# A nanobody against a VRR-NUC domain protein

The surface this nanobody covers includes an arginine-rich helix, a short strand with its neighboring loops, and a helix that runs into a glycine-rich tail. It belongs to a VRR-NUC domain-containing protein from the Terrabacteria group. The structures and binding changes described here are computed predictions rather than experimental observations.

Target sequence: MREKTIEQKLVQAVKAKSGIAPKFVSPGFSGVPDRLILLPDGKCGFVEVKVPGGKPRPLQESRIRLLRRLGFLVFVLDDEIQIPHILSEIGGDSGGV

Starting nanobody: QVQLQESGGGLVQAGGSLRLSCAKSGRTSSRYDMGWFRQAPGKEREFVAAISARGFSTNYADSVKGRFTILRDKGMNTAYLQMNSLEPEDTAVYYCAAIYIITSKDIEVDFWGQGTQVTVSS

Co-folded model of the target and the binder:
């Protein structure tokens, strides 16, 4: 599955939960995650989208670590199966036991 | 830097139970998925369980499903592993992990605990 297709499914799933998933573009701060996920009640998280089995580049890893240290939720998405779990974590819904 | 300290290990008879704890300190506001791995003598360290940063998702190795439960308090600083129906094959050093990345194929750990011994006797 191509990265673009996984990203489109993420956006649709976010929309289904009454949220938005704008592209996160920061020309002066490169390496940031691809998408900012915004859900009702002020819930947010960052998603870096990769091809299956892909890993963040070193600069992206640095940004992921920084965002985690600041207390933000950050995810690496390489399989559509992850999407419900990511959205449950951001929104506060149980994804399963 | 995040620091992890395990506790709760020990000796238990087969069929018994133990609860392991992992306290995260240092940058306590940081948001990591937390996990447990184990290493038996002569074997490679293997994944046991993981819980998402806010506790809404869990994942287990097939060998422990139904017997072990990973839990996390709402403060995000302590993870627990409830181990029931213990078997001699569960004997290992158990390591707490602050998980950096979970993808479809990989779990990558940023920080490891020191480990706590669990011994299950027959």
């Amino acid at each position: 599955m191509r990265e673009k297709t996984i990203e489109q499914k993420l956006v649709q799933a976010v929309k289904a939960k009454s949220g938005i998933a704008p592209k996160f573009v920061s020309p002066g701060f490169s390496g940031v995650p691809d998408r900012l996920i915004l859900l009702p009640d002020g819930k947010c998280g960052f998603v870096e989208v990769k091809v299956p089995g892909g890993k963040p580049r070193p600069l992206q890893e640095s940004r992921i670590r920084l965002l985690r240290r600041l207390g933000f939720l950050v995810f690496v998405l390489d399989d559509e199966i992850q999407i419900p779990h990511i959205l449950s974590e951001i929104g506060g819904d149980s994804g399963g036991v | 830097q995040v620091q992890l300290q395990e506790s709760g290990g020990g000796l238990v008879q087969a069929g018994g139970s133990l609860r392991l704890s992992c306290a995260k300190s240092g940058r306590t506001s940081s948001r990591y998925d937390m996990g447990w791995f184990r290493q038996a003598p002569g074997k490679e360290r293997e994944f046991v369980a993981a819980i998402s940063a806010r506790g809404f998702s869990t994942n287990y190795a097939d060998s422990v499903k139904g017997r072990f439960t990973i839990l996390r308090d709402k403060g995000m600083n302590t993870a627990y592993l409830q181990m029931n129906s213990l078997e001699p094959e569960d004997t290992a050093v158990y390591y707490c992990a602050a998980i950096y990345i979970i993808t479809s194929k990989d779990i990558e750990v940023d920080f490891w605990g020191q480990g706590t011994q669990v011994t299950v006797s027959s």

Residues are numbered sequentially along each chain, without an antibody numbering scheme. Of the binder's three recognition loops, CDR1 lies against the target's Arg68 and Arg69, CDR2 gathers around Glu89, and CDR3 reaches from Arg65 to Asp78 and Lys55. Each round makes one edit to the parent, meaning the best design so far.

## CDR2 and the target's tail

Round 1 puts tyrosine in place of the binder's Arg54, and predicted affinity falls sharply. The arginine rests on the target's Leu73 and Glu89 and hydrogen-bonds to the backbone of Glu89 and Ile90, despite the nearby positive charge of Lys43. The variant cannot be placed reliably, but a rigid phenol is probably a poor substitute for a long, flexible hydrogen-bond donor.

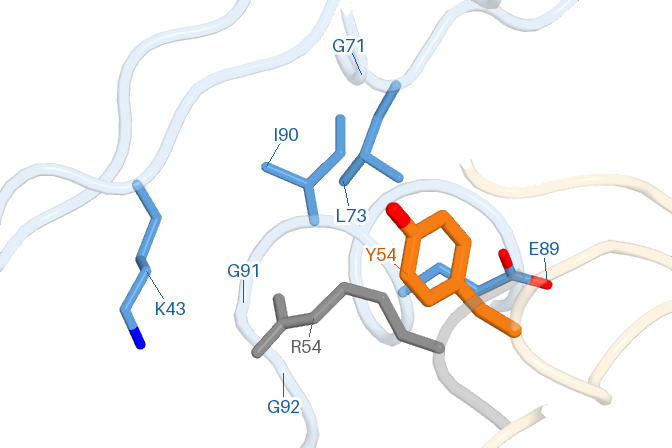
Tyrosine in place of Arg54 near the target's Leu73, Glu89 and Ile90, with the old side chain gray, the new one orange and target residues blue. In every panel, a dashed line is a polar contact in that particular model; the text follows the consensus of the predictions, so the two can differ.

In round 2, isoleucine in place of Phe56 gives a poorer predicted binder. The binder's phenylalanine lies across the target's Glu89, Gly92, Asp93 and Ser94. The variant's position is uncertain, though a branched side chain may cover this exposed stretch less well than a flat ring.

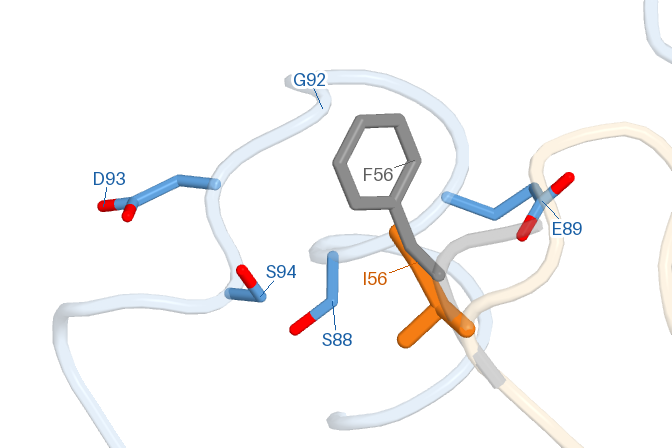
Isoleucine in place of Phe56, with the target's Glu89, Gly92, Asp93 and Ser94.

## CDR3 near Val76 and Lys55

Phenylalanine in place of the binder's Ile101, in round 3, leaves predicted affinity about level. Isoleucine only grazes the target's Val76, whereas the ring sits against both Val76 and Pro56. A few contacts form elsewhere, but the binder's Arg31 loses hydrogen bonds to Arg68 and Gly71, so gains and losses may cancel. The parent keeps isoleucine.

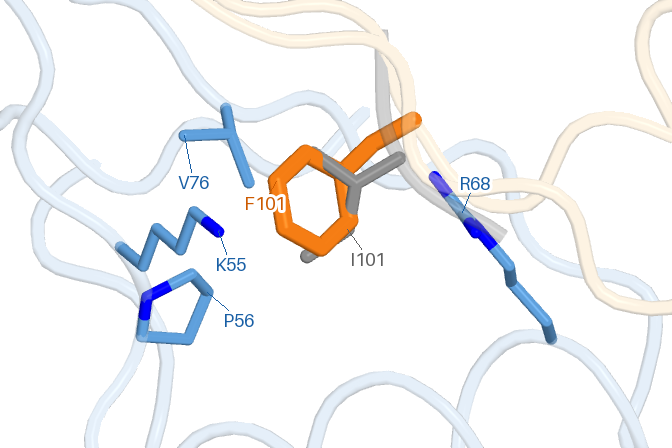
Phenylalanine in place of Ile101, beside the target's Pro56 and Val76.

Round 4 brings asparagine in place of Asp106, which is computed to be favorable. The binder's aspartate forms a salt bridge with the target's Lys55, while the neutral amide hardly reaches it. The binder's Arg31 also loses a backbone hydrogen bond to Arg68. These losses do not explain the gain, although exposed salt bridges often contribute little because water competes for both charges. The Asn106 design becomes the parent.

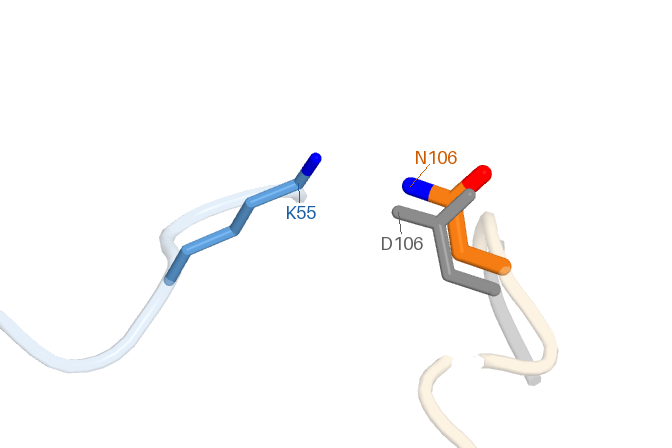
Asparagine in place of Asp106, next to the target's Lys55.

## The CDR2 turn around Glu89

Round 5 puts tyrosine in place of Arg54 in this new parent, and the edit is predicted to weaken binding. The ring keeps contact with the target's Leu73 and Glu89, and the binder's backbone still bonds to Glu89. Arginine's hydrogen bonds to the backbone of Glu89 and Ile90 disappear, which probably costs more than is saved by removing a positive charge near Lys43.

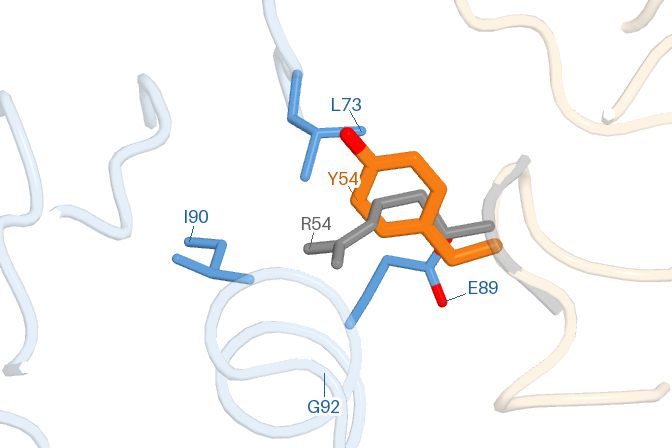
Tyrosine in place of Arg54, with the target's Leu73, Glu89, Ile90 and Gly92.

Arginine in place of Phe56, in round 6, is disfavored by the calculation. It still touches the target's Glu89 and Gly92, but the backbone hydrogen bond to Glu89 and the contact with Asp93 are gone. No salt bridge forms with either acid, so a nearby opposite charge is evidently not enough.

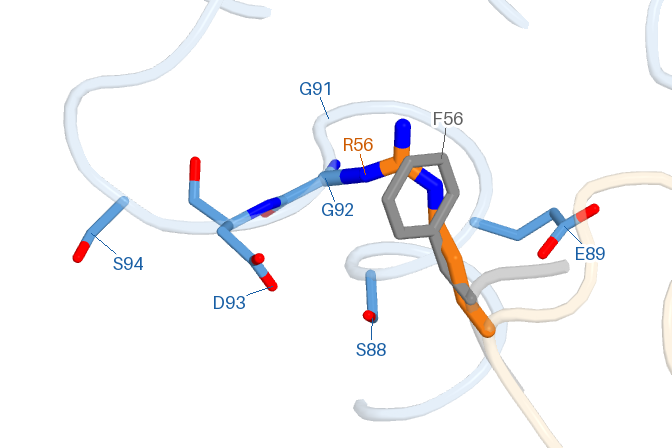
Arginine in place of Phe56, alongside the target's Glu89, Gly92 and Asp93.

With alanine in place of Arg54 in round 7, predicted affinity falls. The binder keeps its backbone bond and contact with the target's Glu89, but a methyl group neither reaches Leu73 nor bonds to the target's backbone. Alanine and tyrosine both give up those side-chain hydrogen bonds, suggesting that they are the arginine's main contribution.

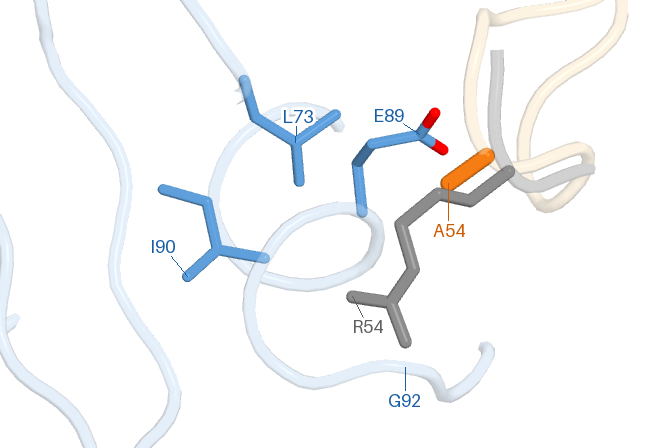
Alanine in place of Arg54, with the target's Leu73, Glu89 and Ile90.

Round 8 introduces tyrosine in place of Gly55, and the result is a much poorer predicted binder. The binder's glycine only brushes the target's Glu89, and no dependable arrangement emerges for the variant. A side chain here may crowd the target's helix or distort the loop, whose neighboring residues all bond to Glu89.

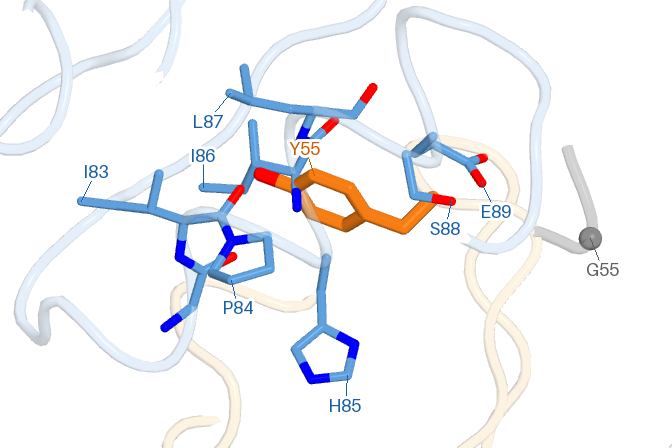
Tyrosine in place of Gly55, with the variant laid onto the parent's pose beside the target's helix from Gln82 to Glu89.

Proline in place of Ser52, in round 9, is computed to be strongly unfavorable. The binder's serine touches and hydrogen-bonds to the target's Glu89. The variant's pose is unresolved, but proline has no hydrogen-bond donor to offer the glutamate and also constrains the backbone.

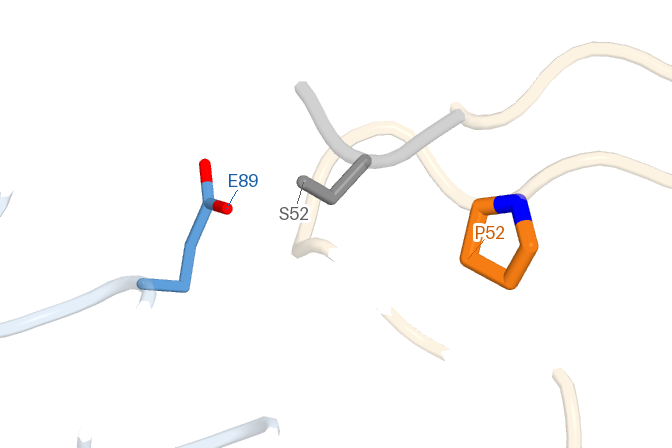
Proline in place of Ser52, near the target's Glu89.

In round 10, serine in place of Gly55 is predicted to weaken binding greatly, again without a trustworthy pose. Even a small side chain fares badly at this position beside the target's Glu89, so tyrosine's bulk is unlikely to be the whole explanation. The binder's turn may need backbone angles that only glycine adopts easily.

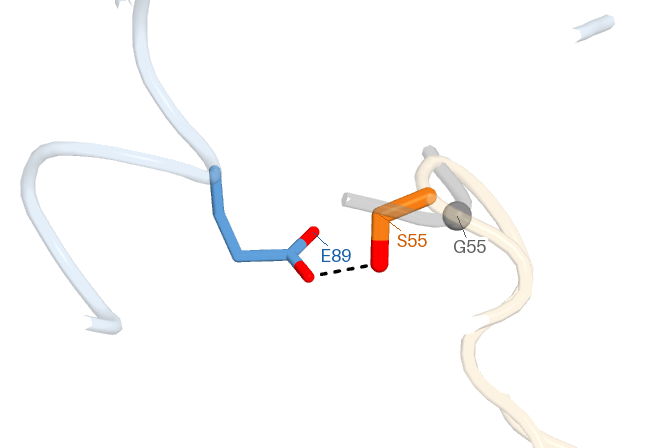
Serine in place of Gly55, near the target's Glu89.

## CDR3 on the arginine-rich helix and Asp78

Round 11 puts leucine in place of Tyr100, and predicted affinity rises sharply. The parent's tyrosine lies against the target's Glu61, Arg65 and Arg68. Leucine keeps the first two contacts and the backbone hydrogen bond to Arg68. In the binder's CDR1, Arg27 and Ser30 gain contact with Arg69, and Arg31 recovers its backbone bond to Arg68. The smaller side chain may let both loops settle against the helix while still covering the nonpolar stems of its charged residues. The new parent carries Leu100 and Asn106.

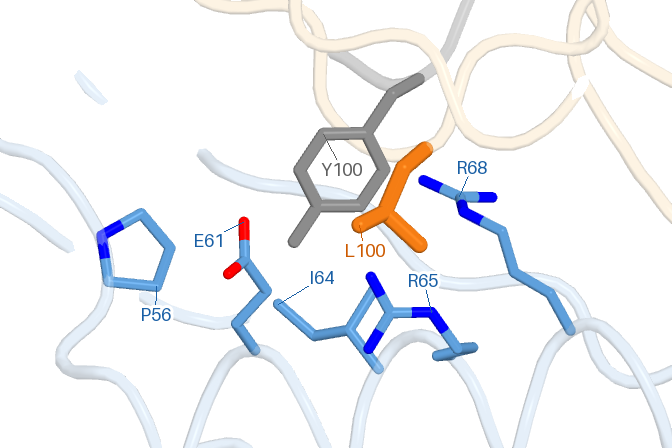
Leucine in place of Tyr100, facing the target's Glu61, Ile64, Arg65 and Arg68.

Tryptophan in place of Ser104, in round 12, is heavily disfavored by the calculation. The binder's serine bonds to the target's Asp78 through both its backbone and its hydroxyl. Tryptophan keeps the backbone bond, adds one to Gln82 and spreads over Asp79, Ile81 and Gln82, while the binder's Thr103 gains a bond to Asp78. The added contact apparently cannot offset losing the hydroxyl and accommodating a large ring, and the binder's Tyr32 also comes away from Arg68.

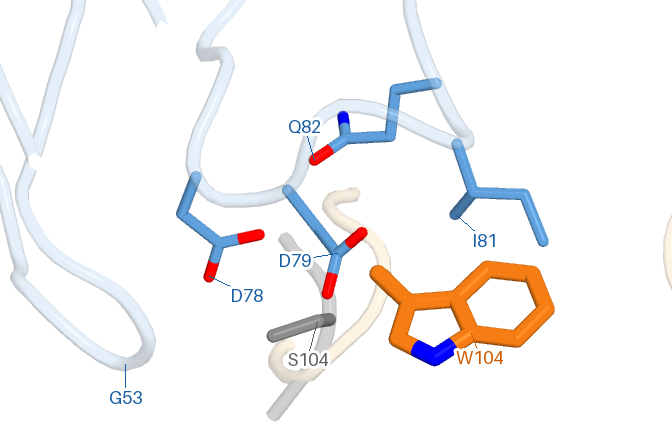
Tryptophan in place of Ser104, with the target's Asp78, Asp79, Ile81 and Gln82.

## CDR2 facing Glu89

Round 13 places lysine in place of the binder's Ser52, making a far poorer predicted binder. Lysine could in principle replace serine's hydrogen bond to the target's Glu89 with a salt bridge, but no convincing pose is found. Taken with proline, this suggests that the site needs a short donor held close to the glutamate.

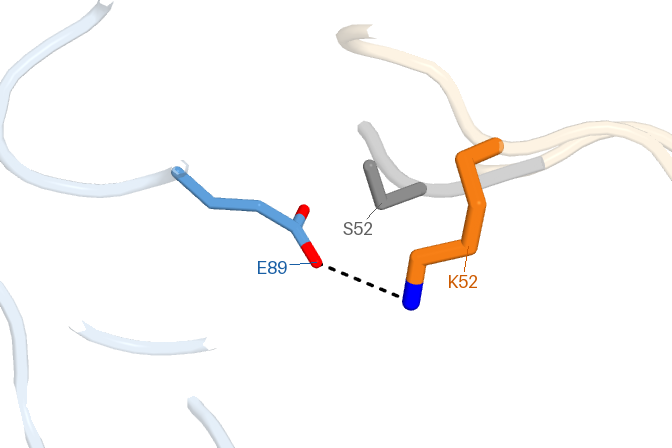
Lysine in place of Ser52, near the target's Glu89.

## The base and tip of CDR3

Histidine in place of Phe111, in round 14, is computed to be roughly neutral. Neither binder residue makes lasting contact with the target, which probably explains the indifference. Nearby, the binder's Ile101 gains contact with the target's Ile64 while Leu100 loses Glu61. The parent is retained.

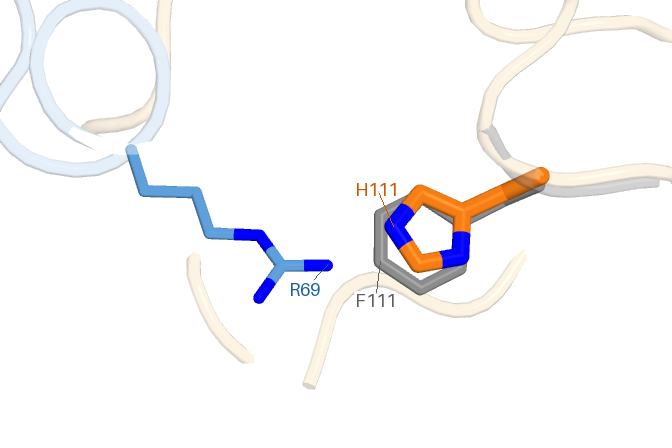
Histidine in place of Phe111, shown with the target's Arg69.

Predicted affinity hardly moves in round 15, with serine in place of Thr103. The binder's threonine touches the target's Val76 and Asp78, and serine keeps only Val76. The binder's Arg27 gains a bond to the backbone of Arg69, and Asn106 meets Lys55. Threonine's methyl group seems dispensable, but the edit is not carried forward.

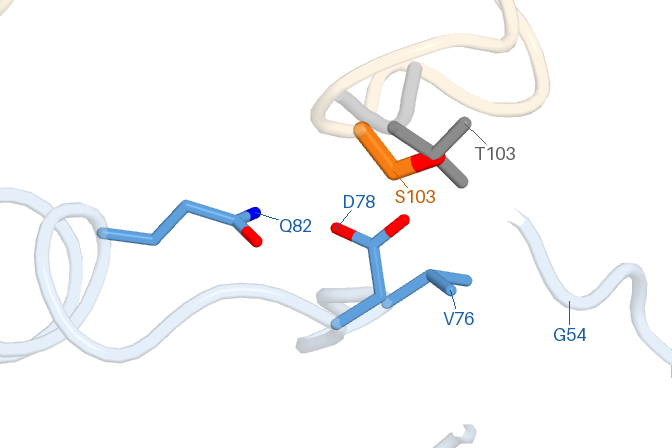
Serine in place of Thr103, beside the target's Val76 and Asp78.

## CDR2 over Gly92 and Asp93

In round 16, glycine in place of Phe56 is computed to be unfavorable. The binder's backbone bond to the target's Glu89 survives, but the packing against Glu89, Gly92 and Asp93 vanishes. Together with isoleucine and arginine, this points to the value of a broad, flat side chain here.

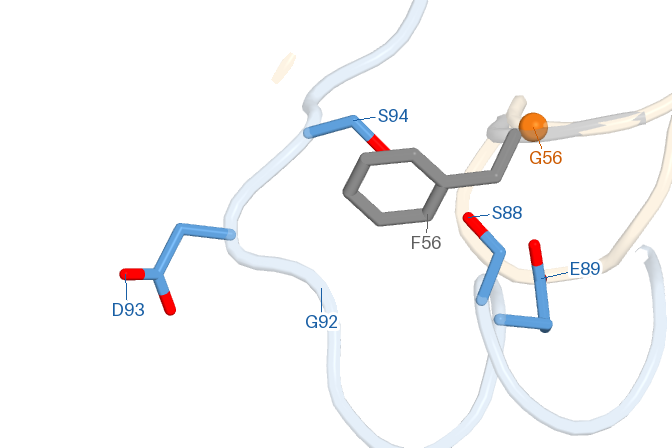
Glycine in place of Phe56, with the target's Glu89, Gly92 and Asp93.

## What the target asks of a binder

The best design has leucine in place of Tyr100 and asparagine in place of Asp106. It is a much better predicted binder than the starting nanobody, though confidence in its modelled interface is only moderate.

Final nanobody: QVQLQESGGGLVQAGGSLRLSCAKSGRTSSRYDMGWFRQAPGKEREFVAAISARGFSTNYADSVKGRFTILRDKGMNTAYLQMNSLEPEDTAVYYCAAILIITSKNIEVDFWGQGTQVTVSS

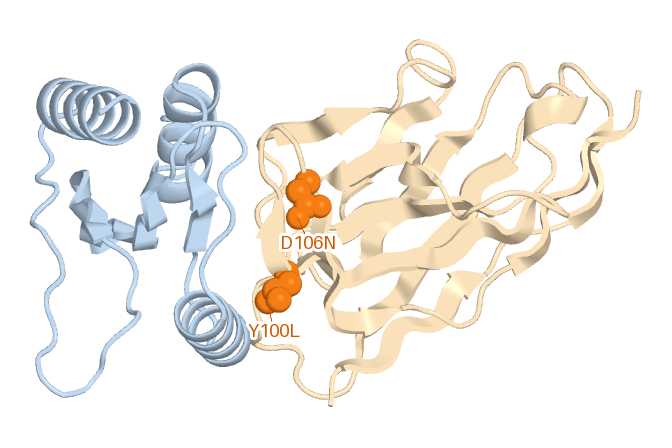
The final complex, with the target pale blue, the binder pale orange and the changed side chains, Leu100 and Asn106, as orange spheres.

Around the target's Glu89, the predictions favor keeping the binder's CDR2 intact. That means a short hydroxyl at position 52, an arginine at 54 to reach the target's backbone, glycine at 55 and an aromatic ring at 56 to cover the tail.

On the arginine-rich helix, they favor leucine over tyrosine at binder position 100, with CDR1 resting on the target's Arg68 and Arg69. Binder position 104 appears to suit a small hydrogen-bond donor for the target's Asp78, and position 106 does better with a neutral amide than with an acid. Positions 101, 103 and 111 each tolerate the one alternative tried, without a clear gain.

The predictions argue against adding a side chain at binder position 55, placing a bulky ring at 104, or introducing positive charge at 52 or 56 simply because the target is acidic nearby.